# Mutating a minibinder against polyketide cyclase/dehydrase

Target, polyketide cyclase/dehydrase: MMRETQSTWQTEHSIETDAAPEVVWAIFREVPSWKSWNSGIETIEVEGPFADGTWFTMKPPGQEAFRSKLVDVRENEGFTDETCVGHLVVRVAHRIERLASGRTRVTYAVDARGPEASEIGPAISADFPEVLASLAALAAEKSS

Starting binder: FEEEVKKRKEKAEVLRKGGAPEAKPLLELVEEYLKEIDDNGYNESARETHELIVFFLAFAFKDLRRWREENR

Predicted structure:
């Protein structure tokens, strides 16, 4: 009974690219430019350096903005953003992995915990295949 | 405040009429919010539900637009 009062929802999406991890990382750290390849962003304002503990405010097209915190920022390896809404905690990890083939895998992984996690998680991640495809295209362009 | 919730309910109804899967949980949150206020007045629980509605809306219309384009 008590175990069932806490909701957890997880998903992940990945794409592979010939671009080096450093190219993907350079795209990630240029936060003001995210709106140029991520159509889910109308405006975004980062409140400090691209590092653990820095907050940013992101406004989706036509909707109210929300505030998230950067956590687990690791150069050339990825970062996680964390959003807390009451007791709901949503973390989106953005991982960069060099594969044995020499290609790079980029993964967006959602971990949502708390009230409405299983309902909001799908909405958050619905555009991840499109966003990852756009990111990979930009990374390939910058590698040429 | 109450006008903001009315506007958000109207947005959720647009999603429902368009067949968006996000509409049902969003409308349920709006109903929960209004019931909490009617039963117990504005309190911490109502505030948290309201914040969830706002957060849910941040993603829901993006999905409706894409859905409409795919099903035009």
């Amino acid at each position: 009974m008590m175990r069932e009062t806490q909701s957890t929802w997880q998903t992940e999406h990945s794409i592979e690219t010939d671009a080096a991890p450093e190219v993907v990382w350079a795209i990630f750290r240029e936060v003001p430019s995210w709106k140029s390849w991520n159509s889910g962003i109308e405006t975004i304002e980062v409140e400090g350096p691209f590092a653990d503990g820095t907050w940013f405010t992101m406004k989706p097209p036509g909707q109210e903005a929300f505030r998230s915190k950067l956590v687990d920022v690791r150069e050339n390896e990825g970062f996680t953003d964390e959003t807390c809404v009451g007791h709901l905690v949503v973390r989106v990890a953005h991982r960069i992995e060099r594969l044995a083939s020499g290609r790079t895998r980029v993964t967006y992984a959602v971990d949502a915990r708390g009230p409405e996690a299983s309902e909001i998680g799908p909405a958050i991640s619905a555009d991840f295949p499109e966003v990852l495809a756009s990111l990979a295209a930009l990374a390939a362009e910058k590698s040429s | 405040f109450e006008e903001e919730v009315k506007k958000r309910k109207e947005k959720a109804e647009v999603l429902r009429k368009g067949g968006a899967p996000e509409a049902k949980p969003l409308l349920e949150l709006v109903e929960e919010y209004l019931k909490e206020i009617d039963d117990n007045g504005y309190n911490e629980s109502a505030r948290e539900t309201h914040e969830l509605i706002v957060f849910f809306l941040a993603f829901a219309f993006k999905d409706l637009r894409r859905w409409r384009e795919e099903n035009r």

All structures and binding effects here are model predictions, and none was measured in an experiment.

## L57G+K62Q

The first candidate, L57G+K62Q, was predicted to bind more weakly than the starting binder, which remained the working design. The model could not place it confidently on the target. In binder helix 3, L57 had only grazed target Q63, while K62 had formed a salt bridge with target D127. Glutamine lacks the charge for that bridge and glycine tends to destabilize helices, so either could have been responsible.

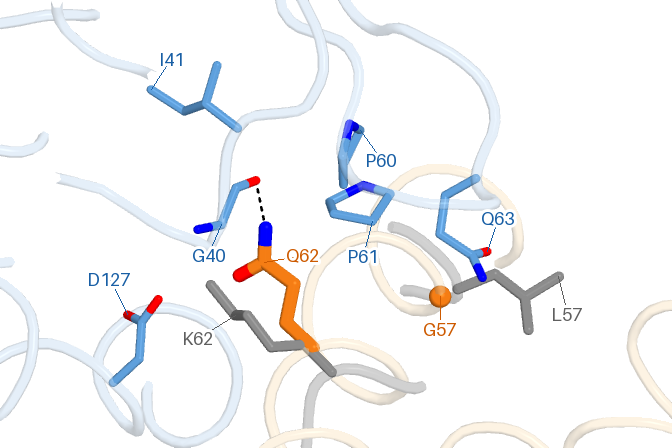
K62Q and L57G near target P60, P61, Q63 and D127, with old side chains gray, new ones orange and target residues blue. In every panel, a dashed line is a polar contact in that particular model; some don't hold up in repeat predictions, and the text doesn't count them.

## A58P

Introduced into helix 3, A58P compromised predicted affinity and was dropped. Binder A58 had rested against target F66, and the mutant had no reliable bound structure. Proline cannot donate a backbone hydrogen bond, so it probably distorted the helix carrying most of the interface.

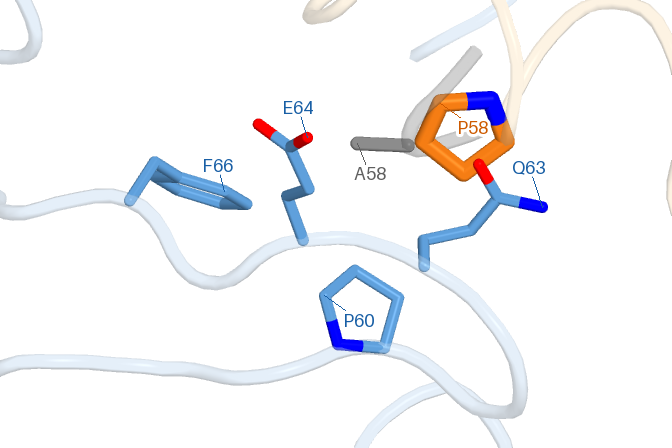
A58P beside target P60, Q63, E64 and F66.

## L52N+D63P

After L52N+D63P, the binder was expected to bind more loosely, so neither mutation stayed. Binder L52 had covered target V85 and L88, whereas D63 only brushed target A126. No trustworthy pose emerged. A short polar residue against hydrophobic strand residues and a proline in helix 3 were both plausible liabilities.

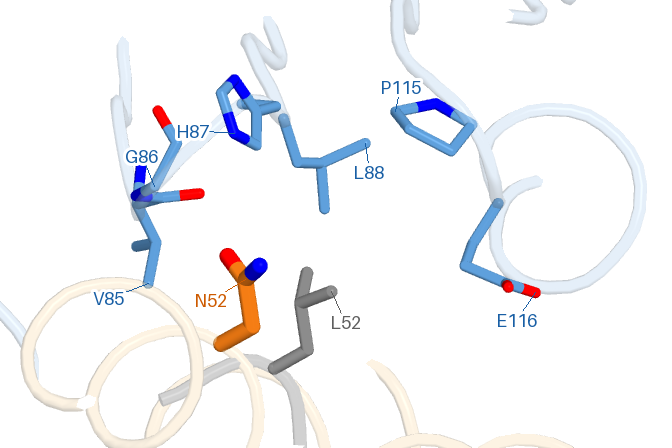
L52N near target V85, L88, P115 and E116.

## L57Y

Tested alone, L57Y was predicted to bind more weakly than the working design and was discarded. The binder's leucine had hardly reached target Q63, yet tyrosine left the whole placement uncertain. So slight a contact does not explain the result, although leucine may have been supporting the binder's own fold.

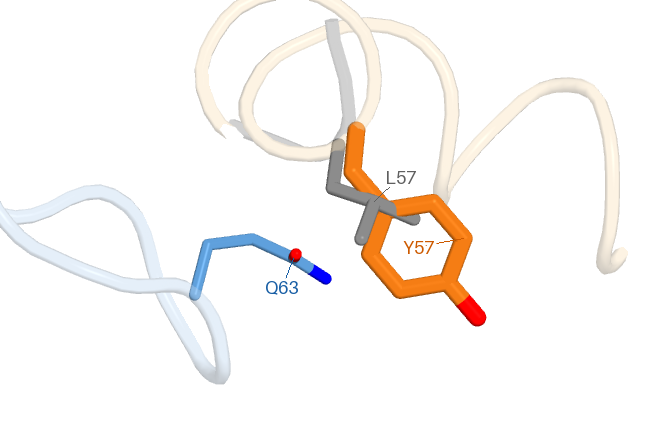
L57Y next to target Q63.

## F56W

With F56W, computed affinity was roughly conserved, and the working design kept phenylalanine. Tryptophan lay against the same target helix residues, E119 and I120. Elsewhere, binder R66 gained a hydrogen bond to the backbone of target A126, and binder P25 lost contact with target E119. The site apparently had room for a larger ring without rewarding it.

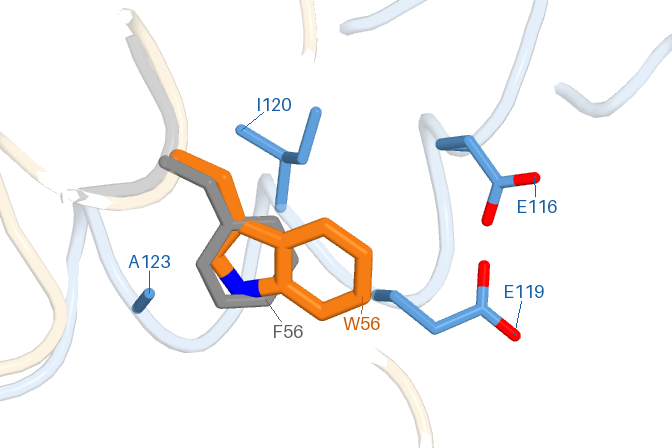
F56W alongside target E116, E119, I120 and A123.

## R8I+L29K

After R8I+L29K, the binder was predicted to bind tighter, and this candidate became the working design. In helix 1, R8 gave up its salt bridge with target E64, and isoleucine made no steady target contact. In helix 2, residue 29 moved from target E116 to E119, while binder L26 settled against target E119, I120 and A123. Binder E32 also ceased to sit near the like charge of target E116. This candidate alone could not show which mutation helped.

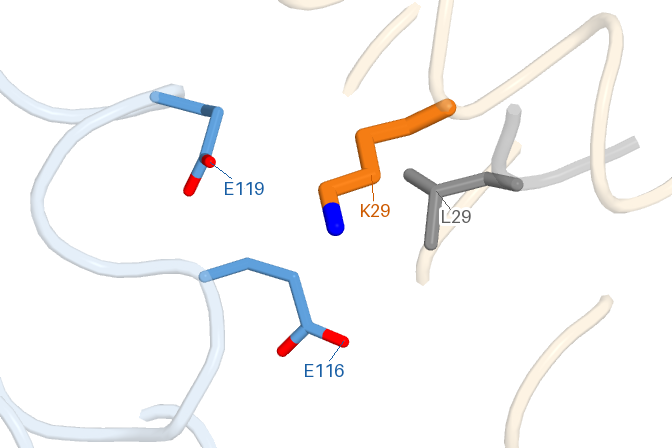
L29K near target E116 and E119.

## L52I+F61E

The L52I+F61E candidate was modelled as a weaker binder than the new working design and was set aside. Isoleucine retained binder L52's contacts with target V85 and E116, while E61 replaced the phenylalanine's packing against target Q63 with a hydrogen bond. Binder K62 lost its hydrogen bond to the backbone of target I124. The lost aromatic surface or isoleucine's lower helix propensity could have outweighed the new bond.

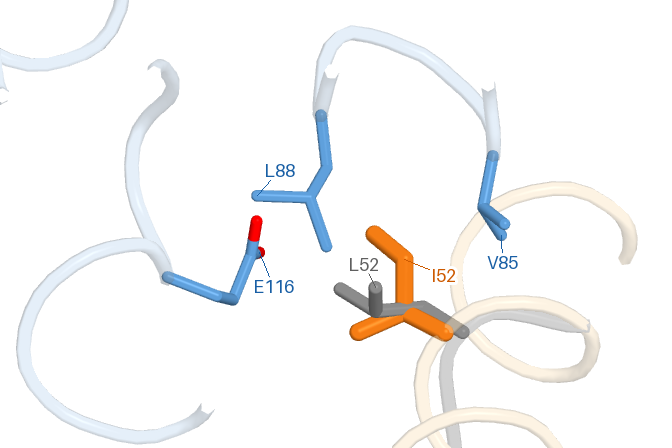
L52I beside target V85, L88 and E116.

## L26F+E51W

Together, L26F+E51W severely compromised predicted affinity and were rejected. Binder L26 had fitted against target E119, I120 and A123, and E51 had lain just within reach of target V85. The model found no convincing complex. Either large ring may have crowded the interface or the binder's own helices.

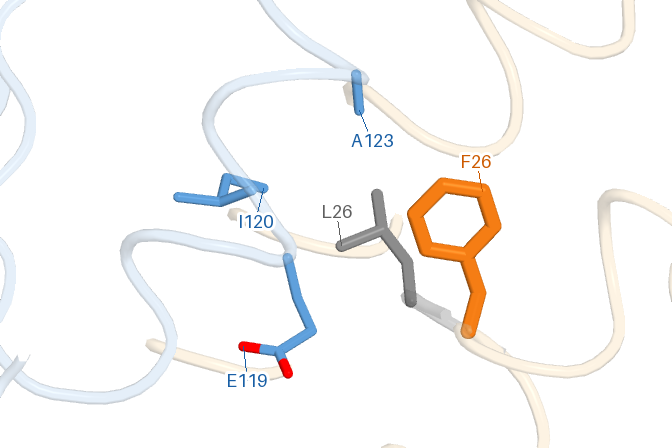
L26F near target E119, I120 and A123.

## E32R+A58V

After E32R+A58V, looser binding was expected, and the working design stood. Binder residue 32 had no steady target partner before or after. Valine at 58 kept alanine's contact with target P60 and added Q63, but binder L26 came away from the target helix. Branching close to the backbone may have been awkward beside this target loop, though the two mutations were not separated.

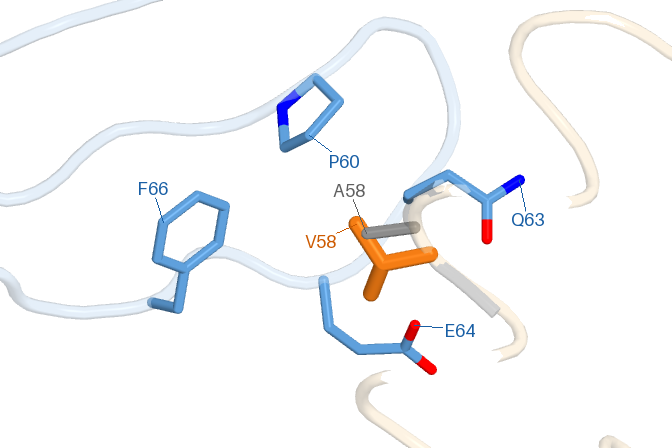
A58V beside target P60, Q63, E64 and F66.

## R65N+E70D

R65N+E70D gave a binder predicted to be far weaker than the working design, and it went no further. Binder R65 had leaned on target P61 and hydrogen-bonded to its backbone, whereas the shorter asparagine did neither. D70 escaped the like-charge pairing of binder E70 with target E130, but a similar pairing appeared between binder E4 and target E64. Binder L26 also disengaged. Losing arginine's hold on the loop was a plausible cause.

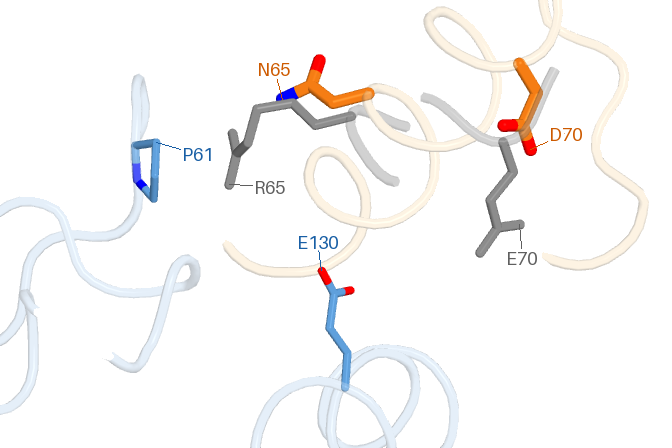
R65N and E70D with target P61 and E130.

## K62R+R66K

Introducing K62R+R66K sharply reduced computed affinity, and the pair was dropped. Binder K62 had formed a salt bridge with target D127 and a hydrogen bond to the backbone of I124, while binder R66 had paired with target E130. Both positive charges survived the swap, but no dependable pose did. This suggested that reach and hydrogen-bond geometry mattered at one or both positions.

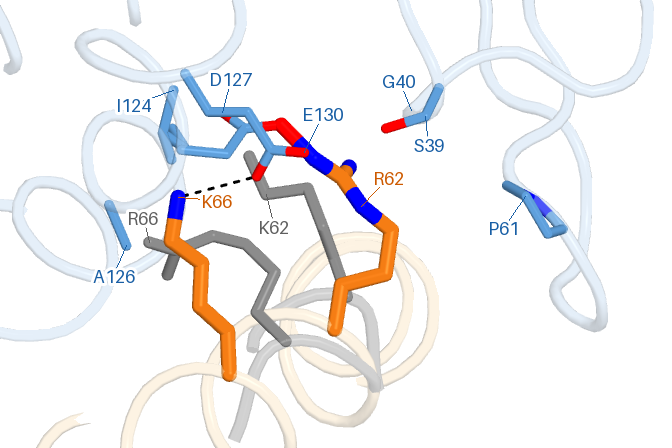
K62R and R66K near target I124, A126, D127 and E130.

## K11H+L52K

After K11H+L52K, the binder was predicted to bind about as before, so the working design was unchanged. Histidine preserved binder K11's hydrogen bond to target Q63. Like the leucine it replaced, K52 touched target V85, and it turned the contact with target E116 into a salt bridge. Lysine probably suited this boundary because its carbon chain can cover a hydrophobic residue while its tip reaches an acid.

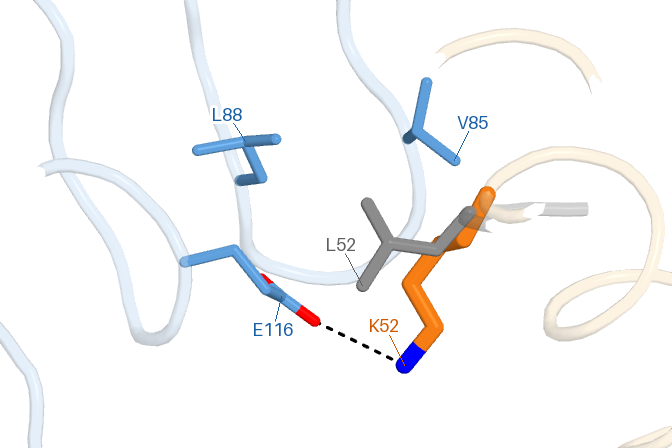
L52K with target V85, L88 and E116.

## K11R+E48Y

The K11R+E48Y candidate bound far more weakly in the prediction and was discarded. Binder K11 had hydrogen-bonded to target Q63, and E48 had sat against target G86. The mutant could not be positioned with confidence. Arginine can also donate hydrogen bonds, which casts some suspicion on the bulky tyrosine, but neither was tested alone.

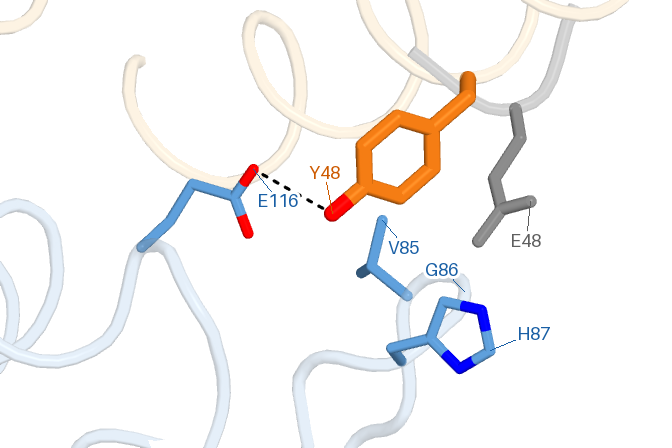
E48Y near target V85, G86, H87 and E116.

## K29L

Restoring leucine with K29L greatly improved predicted affinity, giving a new working design that differed from the start only by R8I. Binder residue 29 shifted from target E119 back to E116. Binder L52 gained target P115 and F56 gained target A123, although L26 lost its target contacts.

The earlier gain therefore belonged to R8I, with L29K holding it back. Even beside acidic target residues, leucine did better than lysine, perhaps through better packing. The contacts do not explain the benefit of I8, which may have stabilized the binder itself.

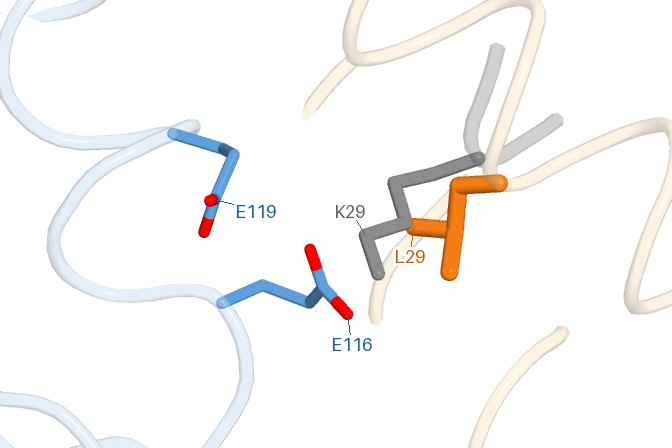
K29L beside target E116 and E119.

## D63F

After D63F, the binder was expected to bind more loosely, and the mutation was not kept. Aspartate had only skimmed target A123 and A126, whereas phenylalanine lay against both and reached P122. Binder L26 regained contacts, but binder P25 and F56 lost target E119, and L52 lost target P115. The large ring may have won its local contacts by disturbing the fit elsewhere.

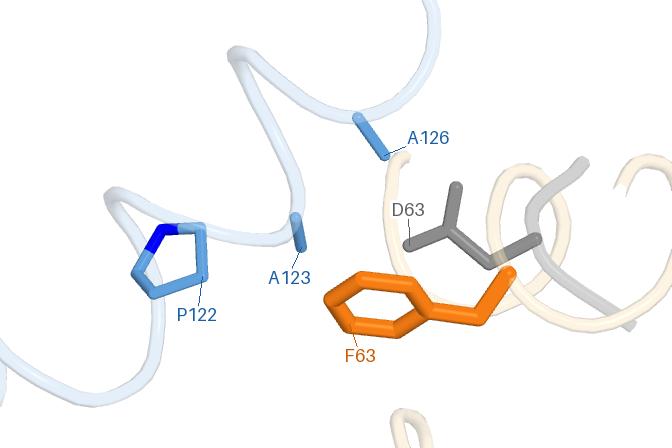
D63F against target P122, A123 and A126.

## F56L+D63L

F56L+D63L was predicted to bind more strongly than the working design and replaced it. Binder residue 56 exchanged its contacts with target E119, I120 and A123 for one with E116, while L63 settled onto target A123. Binder L26 took up target E119 and I120, and L29 reached target R3, although L52 lost target L88 and P115. The leucines appeared to redistribute packing along the target helix, with their separate contributions unresolved by this candidate.

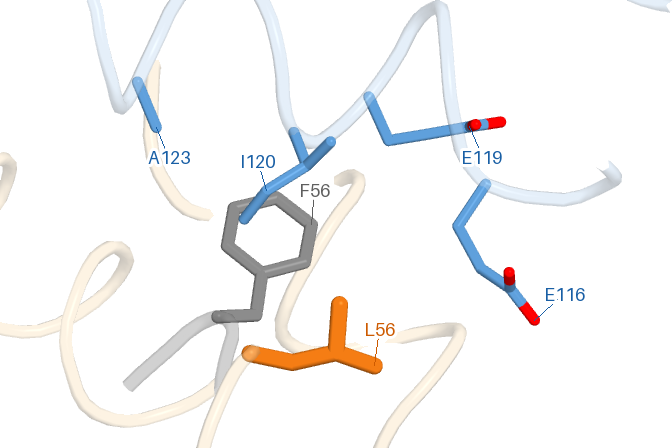
F56L with target E116, E119, I120 and A123.

## F59P

Placed in helix 3, F59P badly compromised modelled affinity and was rejected. Binder F59 had nestled among target F66, I120, A123 and I124, but proline reached only A123. The binder shifted on the target, and its L26 lost target E119 and I120. Removing a central hydrophobic anchor and disrupting the helix probably both contributed.

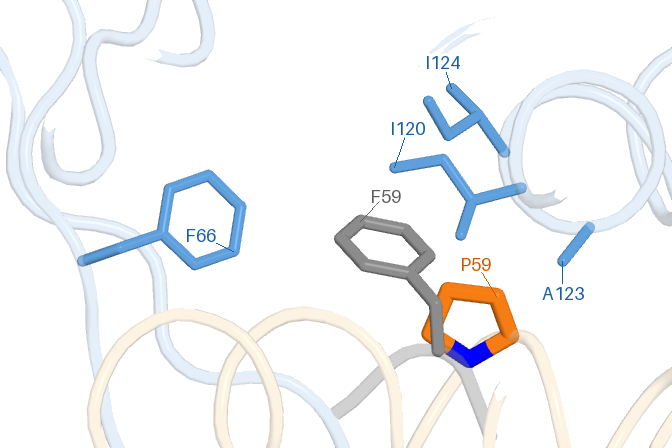
F59P near target F66, I120, A123 and I124.

## L63D

After the reversion L63D, the binder was predicted to bind much more loosely, so leucine stayed. Aspartate made only glancing contact with target A123 and A126, and binder L26 and L29 both lost target E119. This candidate retained F56L, showing that the preceding double mutation depended on L63. Given the phenylalanine result, a medium-sized hydrophobic residue seemed the best match for target A123, although F63 had been tested alongside F56 rather than L56.

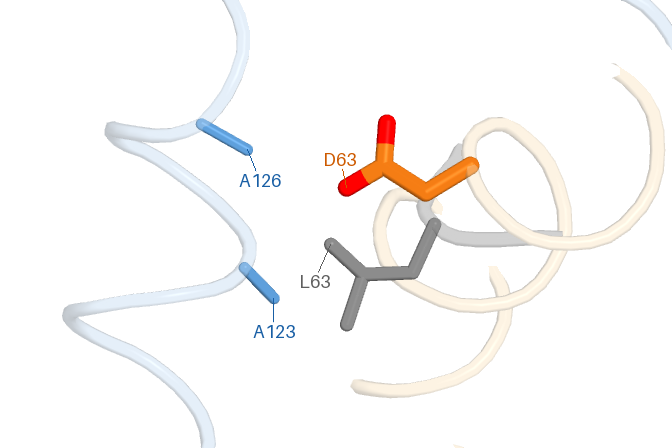
L63D beside target A123 and A126.

## P25D+L26K

The P25D+L26K candidate was computed to bind far more weakly than the working design and was not adopted. Binder P25 had touched target E119, while aspartate had no steady partner. K26 formed a salt bridge and a backbone hydrogen bond with target E119, but gave up leucine's contact with I120. Binder Y33 and L52 also lost target E116. The new polar bonds apparently did not repay the lost packing, and an aspartate near this acidic surface may have added to the cost.

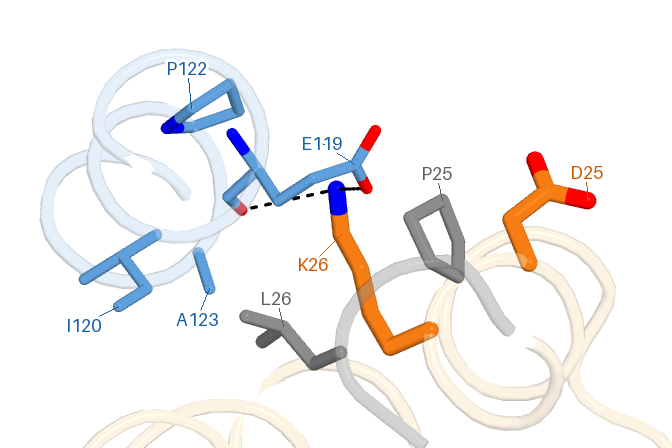
L26K and P25D near target E119, I120, P122 and A123.

## The final design and what the predictions favor

The best design carried R8I+F56L+D63L. It had a confidently modelled interface and was predicted to bind far better than the start.

Final binder: FEEEVKKIKEKAEVLRKGGAPEAKPLLELVEEYLKEIDDNGYNESARETHELIVFLLAFAFKLLRRWREENR

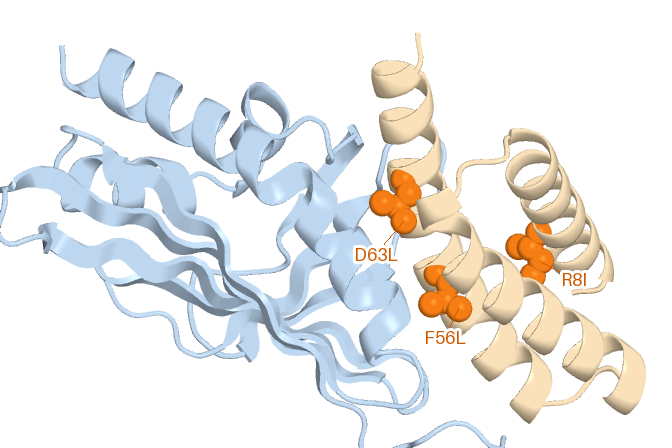
The whole final complex, with the target pale blue, the binder pale orange and side chains that differ from the start shown as orange spheres.

The predictions favor an unbroken helix 3 presenting large hydrophobic side chains. Binder F55, which was never mutated, contacted target F66, T83, V85, L88, V90, I120 and I124, with binder F59 covering F66, I120, A123 and I124. Around these anchors, leucines suited binder positions 26, 29 and 63, facing the target's stretch from E116 to A123. Position 56 accepted aromatics or, together with L63, leucine. Position 52 appeared to suit a long side chain spanning target V85 and E116, while position 58 did best as alanine.

At the polar edge, the predictions favor keeping binder K62 for target D127, R66 for target E130 and a hydrogen-bonding residue at 11 for target Q63. R65 also looks worth preserving, although all four were changed only in pairs. Isoleucine was preferred at binder position 8 despite making no steady target contact.

The changes to avoid are proline in helix 3, lysine at 29, aspartate at 63 and extra aromatic bulk at 57 or 63. A new salt bridge or hydrogen bond was not enough to improve predicted binding where it came at the expense of hydrophobic packing.